The target was an archaeal TFIIB-type zinc ribbon-containing protein.

Target sequence: MAKIKICPVCGSTHIHYVAGMVTGEKYKCENCGYIGSLIVEIDEEDYERWLKELRGKKDGSGNKGQD

Starting nanobody, numbered sequentially along the chain: EVQLVESGGGLVQPGGSLRLSCAASGRIDDLDVMAWYRQAPGKGRELVAGIYRGLGSAYADSVKGRFTISRDNAKNTLYLQMNSLRPEDTAVYYCVAIEWELDEDTDTLREGSDYWGQGTLVTVSS

Backbone model:
């Protein structure tokens, strides 16, 4: 059961803990630039299910084979 | 479009409580995030609490244990219960809704559309 962190603003997994901020511990998202102490942690399986729901919500038939 | 209307702000003494409301209308079925930001005078915006569709809620360290975010799906209304208020909680509080997008090229999420209310002022002072 692996937990992952995602950005609370954009949902990216490219969010990292940053030590040494004067105001305490912060997370920084490299994708959208969010900085803050609020972080979303979820099971990796839940994240994968959530991604599939997003694909269905947006199009229902998106072309996964295209890059 | 999504429209967000905040209410419930006001003047309160330290140690007091307020409940903020945010009524959502329009195309709300696609919203992935509903959240509260705040902006204190002279400071940047701070994400304070969020509800994430299918994933639960999260809080900034500064408000954990004092603030509770909740949503009434029947009314499409987001709430922020603020207890044990402190002078440093003084800010304009914004209701925000976010629709995430899947970037099919990288198979990653990104922020799509975001919607902001006009804000409601909370002043915590003797």
């Amino acid at each position: 059961m692996a937990k992952i962190k995602i950005c609370p603003v954009c949902g990216s997994t490219h969010i990292h803990y940053v030590a040494g901020m004067v105001t305490g511990e912060k997370y920084k998202c490299e994708n959208c630039g969010y900085i803050g102490s609020l972080i979303v942690e979820i099971d990796e399986e839940d994240y994968e299910r959530w991604l599939k729901e997003l694909r269905g919500k947006k199009d229902g038939s998106g072309n996964k084979g295209q890059d | 479009e999504v429209q967000l209307v905040e209410s419930g702000g006001g003047l309160v003494q330290p140690g007091g409580s307020l409940r903020l409301s945010c009524a959502a209308s329009g195309r709300i079925d696609d919203l992935d995030v509903m959240a509260w930001y705040r902006q204190a005078p002279g400071k940047g915006r701070e994400l304070v609490a969020g509800i994430y569709r299918g994933l639960g809620s999260a809080y900034a360290d500064s408000v954990k244990g004092r603030f509770t975010i909740s949503r009434d799906n029947a009314k499409n209304t987001l709430y922020l219960q603020m207890n044990s208020l402190r002078p440093e909680d003084t800010a304009v509080y914004y209701c925000v809704a976010i629709e995430w997008e899947l970037d099919e090229d990288t198979d990653t999420l990104r922020e799509g559309s975001d919607y902001w209310g006009q804000g409601t002022l909370v002043t915590v002072s003797s």

All structures and effects described here were computed predictions of the binding interface, not measurements.

Under the first step's replacements, A58→G and E111→R, predicted binding was essentially unaffected. In the binder's CDR2, losing the methyl group at position 58 left little contact with target L38. In CDR3, R111 reached target V9 as well as C10. The starting design remained the incumbent.

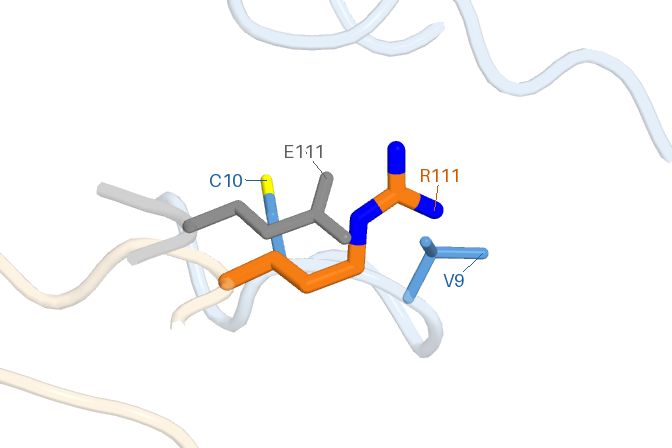
E111→R beside target V9 and C10, with the old side chain in gray, the new one in orange and target residues in blue. Each close-up shows one of several predicted models, with close polar atoms joined by dashes; the discussion ignores those that don't recur across predictions.

A58→G with E104→D had no appreciable effect on modelled binding. Glycine again loosened the contact with target L38, while D104 in CDR3 formed a salt bridge to target K58 that E104 had lacked. Neither replacement was kept.

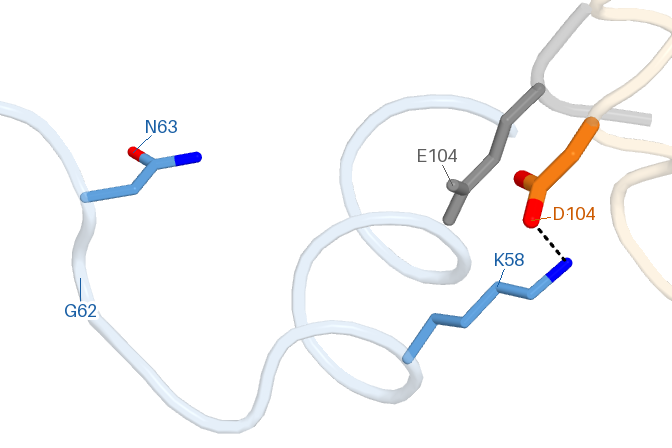
E104→D with target K58, G62 and N63.

Our model estimated that E111→L with G112→A, both in CDR3, boosted binding, and this variant became the incumbent. The local contacts did not explain why: E111 had rested against target C10, L111 only grazed V9 and C10, and position 112 made no lasting contact before or after. Elsewhere, binder E104 gained a salt bridge to target K58, while binder W100 lost its backbone hydrogen bond to that lysine.

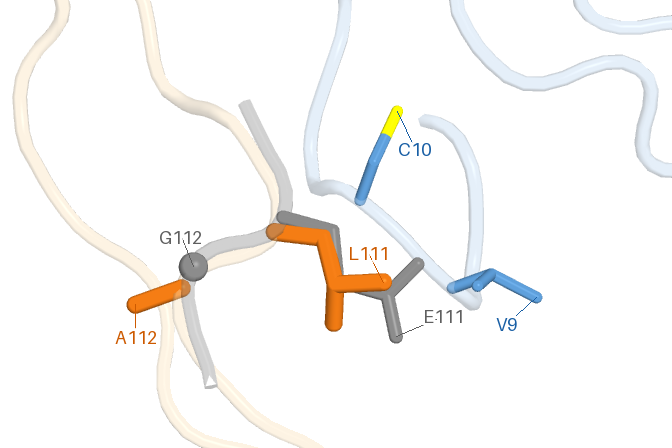
E111→L and G112→A with target V9 and C10.

Predicted binding after L109→M and L111→N was about the same, so the incumbent stayed. The longer methionine in CDR3 kept leucine's contacts with target G11, Y47, L51 and L54 and added W50, while N111 settled against target C10. The extra contact brought no evident benefit.

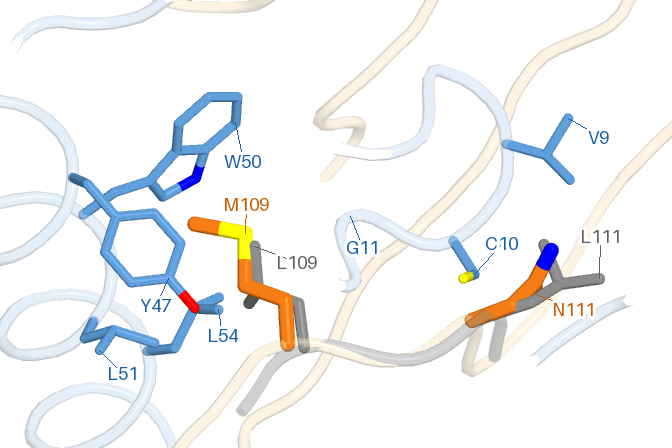
L109→M and L111→N among target C10, G11, Y47, W50, L51 and L54.

When it came to Y52→R with E104→D, predicted binding got far worse, and the variant could not be placed reliably on the target. Y52 in CDR2 had lain against target P8 and V40 and hydrogen-bonded to the P8 backbone. Since E104→D had been tolerated earlier, the likelier cause was exchanging an aromatic ring for a flexible, charged chain on this nonpolar patch.

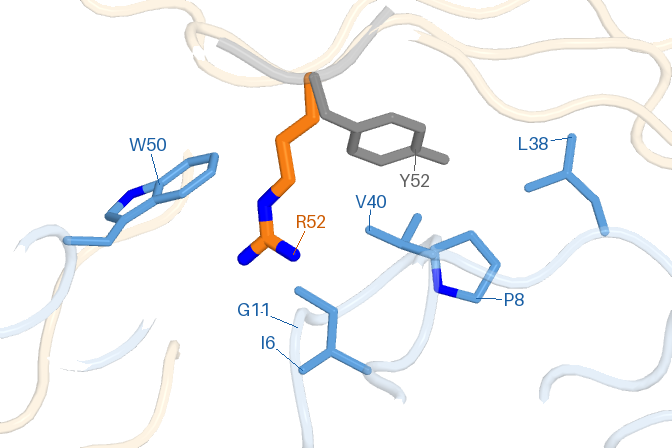
Y52→R, laid onto the earlier design's pose, with target P8, L38, V40 and W50.

Under V33→P and W100→Q, the interaction was predicted to be strongly disfavoured, with no dependable binding orientation. W100 in CDR3 had covered target I6, V9, C10, G11 and W50 and hydrogen-bonded to the V9 backbone, whereas V33 in CDR1 had only brushed target P8. Glutamine probably could not replace the broad indole ring, although proline may also have distorted CDR1.

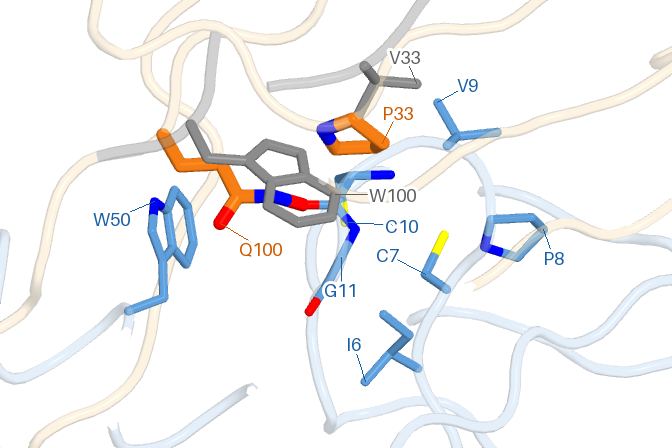
W100→Q and V33→P with target I6, P8, V9, C10, G11 and W50.

E104→D with D107→G made little difference to computed binding and was not carried forward. D104 preserved the salt bridge to target K58. G107 gave up CDR3's salt bridge to target R55, suggesting that this charge pair was dispensable.

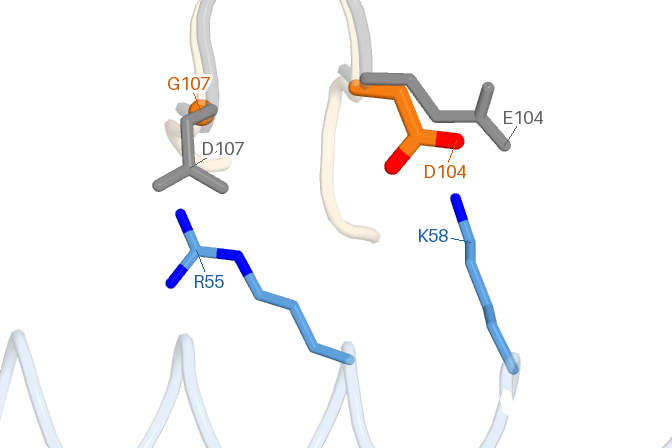
E104→D and D107→G with target R55 and K58.

Our model estimated that Y59→M with W100→N diminished binding. N100 hydrogen-bonded to the backbone of target C10 but lost tryptophan's extensive packing. Position 59 in CDR2 touched the target only lightly with either side chain, so the missing indole was the more plausible cause.

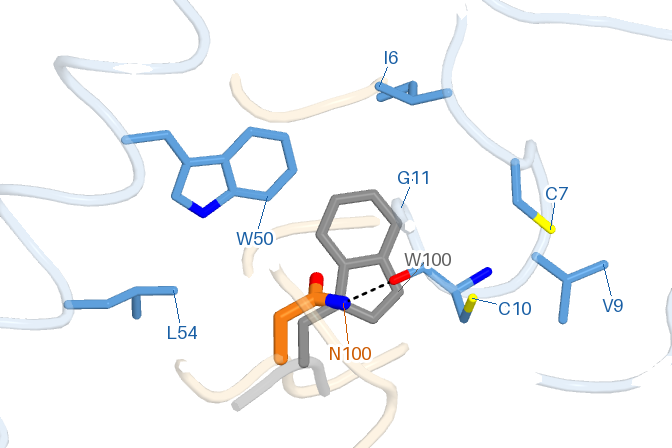
W100→N with target I6, V9, C10, G11 and W50.

Binding after the CDR1 replacements D30→N and D32→L was predicted to be roughly unchanged, and the incumbent stood. N30 turned a marginal contact with target K57 into a hydrogen bond. L32 only skimmed target W50, E53 and L54, where D32 had sat against W50, so the added hydrophobic surface found little to hold.

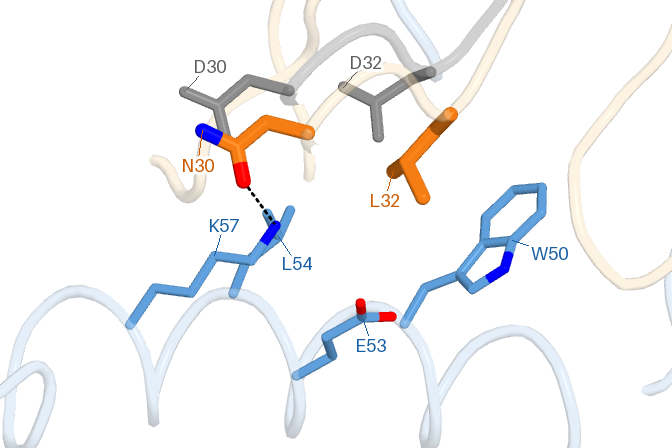
D30→N and D32→L with target W50, E53, L54 and K57.

As for I98→L with E104→D, modelled binding stayed about where it was. L98 in CDR3 sat more fully against target V9 than isoleucine had, and D104 retained the salt bridge to target K58. Both replacements conserved the existing chemistry, and neither was adopted.

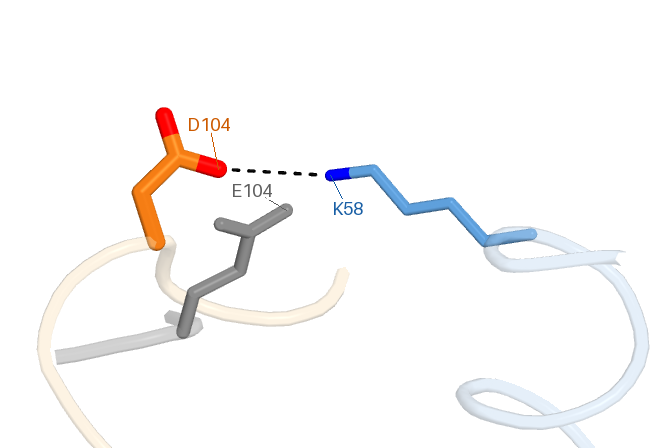
E104→D with target K58.

Under W100→L and T108→L, the computed interaction was heavily disfavoured, and no convincing complex emerged. T108 in CDR3 had scarcely reached target Y47, which again pointed to the loss of binder W100. Hydrophobicity alone seemed insufficient there, perhaps because leucine was too small to span target V9, G11 and W50.

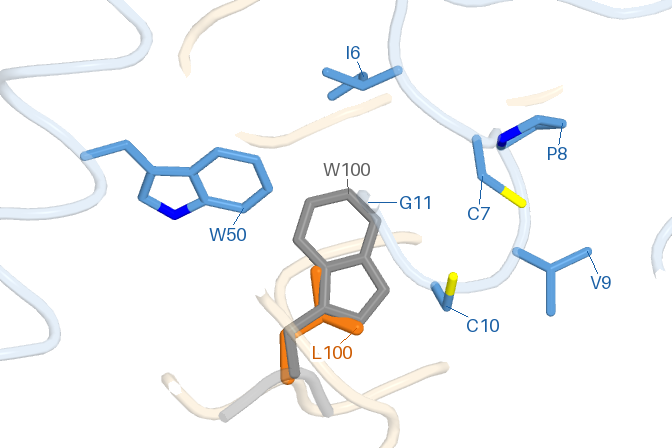
W100→L with target I6, V9, C10, G11 and W50.

G50→F with A58→F greatly weakened predicted binding and left the binder's placement uncertain. Both small CDR2 residues had faced target L38, A58 closely and G50 lightly. Two bulky rings probably crowded this surface, though their separate effects were unknown.

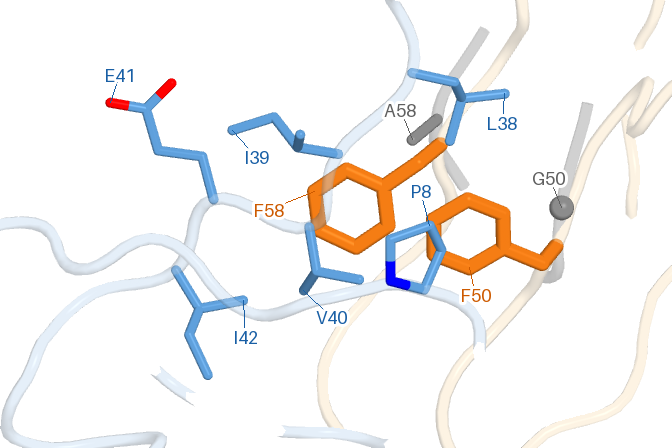
G50→F and A58→F with target P8, L38, I39, V40 and I42.

Our model estimated that A58→K with Y59→I reduced binding. The new lysine reached target V40 as well as L38, while I59 kept a faint contact with target L38 and lost tyrosine's with S37. Placing a charge against nonpolar side chains may have been costly, but the loss of the tyrosine could also have mattered.

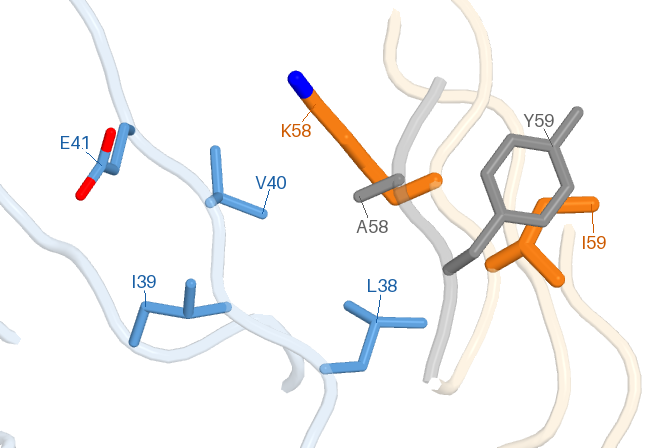
A58→K and Y59→I with target L38, I39, V40 and E41.

Predicted binding after L55→I and L109→V was greatly improved, making this variant the incumbent. In CDR2, position 55 shifted from target I42 and W50 to the strand residues V40 and I42. V109 kept target G11 and L54 and exchanged Y47 and L51 for W50. The β-branched side chains may have fitted these nonpolar surfaces better, but neither was tested alone. The gain came despite binder E104 losing its salt bridge to target K58.

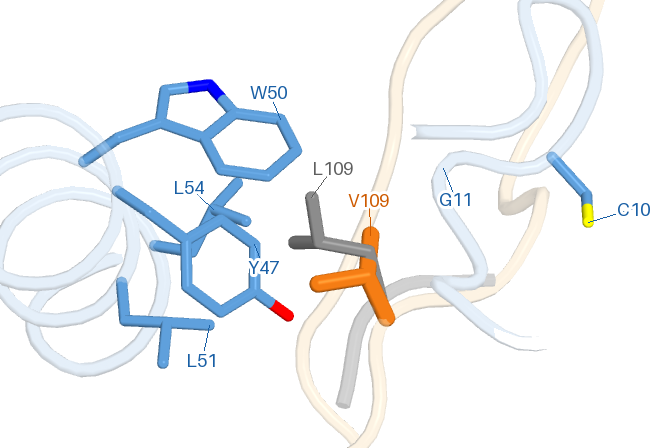
L109→V with target G11, Y47, W50, L51 and L54.

When it came to I28→T with E104→D, computed binding held about level, and the incumbent was retained. Position 28 in CDR1 made no persistent contact either way. D104 formed a salt bridge to target R55 where E104 had been unengaged, again suggesting that a charge pair here counted for little.

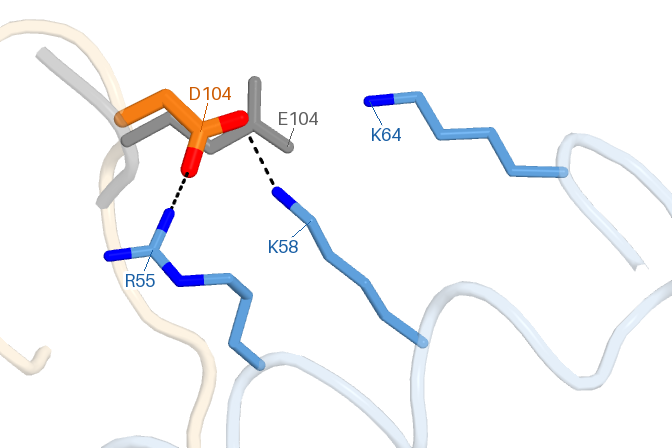
E104→D with target R55, K58 and K64.

Under D32→L and L111→G, the interaction was predicted to be sharply disfavoured. L32 lost the salt bridge that D32 made to target K57 in this incumbent, and G111 only grazed target C10, against which leucine had rested. Binder V109 also lost its packing with target W50 and L54. D32→L had been tolerated alongside D30→N when there was no such bridge to lose, so the cost could have come from the broken bridge, a more flexible CDR3, or both.

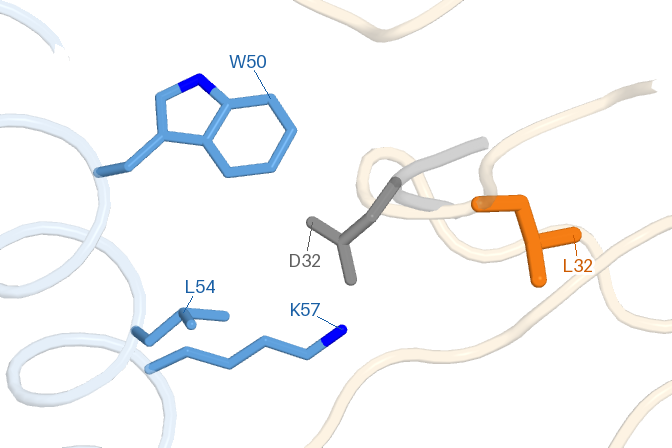
D32→L with target W50, L54 and K57.

The best design overall carried L55→I, L109→V, E111→L and G112→A. It was predicted to bind far better than the starting nanobody, with moderate confidence in the modelled interface.

Final sequence: EVQLVESGGGLVQPGGSLRLSCAASGRIDDLDVMAWYRQAPGKGRELVAGIYRGIGSAYADSVKGRFTISRDNAKNTLYLQMNSLRPEDTAVYYCVAIEWELDEDTDTVRLASDYWGQGTLVTVSS

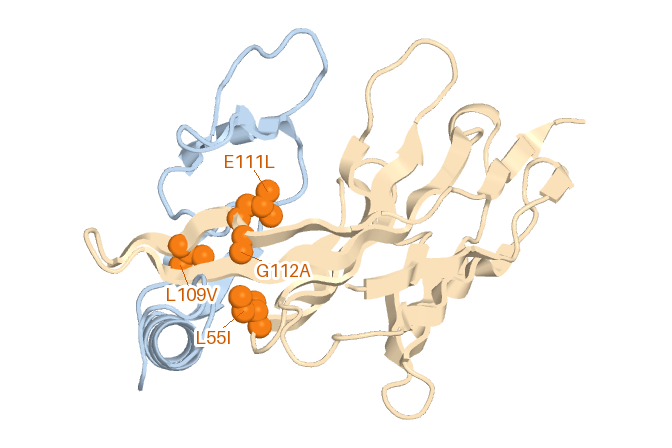
The final complex, with the target in pale blue, the binder in pale orange and side chains differing from the start as orange spheres.

The predictions favoured a largely nonpolar interface built around two binder aromatics: W100 across target V9, C10, G11 and W50, and Y52 against target P8 and V40, each also hydrogen-bonding to the target's backbone. Around them, they favoured the β-branched pair I55 and V109, the pair L111 and A112, and small residues at binder positions 50 and 58 facing target L38. Framework L47 lay against target P8, Y34 and L38, and framework D61 hydrogen-bonded to target S37, but neither was varied. Binder D32 appeared worth keeping opposite target K57, whereas salt bridges from binder positions 104 and 107 seemed optional. With the caution that every step changed two residues, the predictions argued against replacing either aromatic, adding bulk or charge near target L38, or combining the loss of D32 with glycine at binder position 111.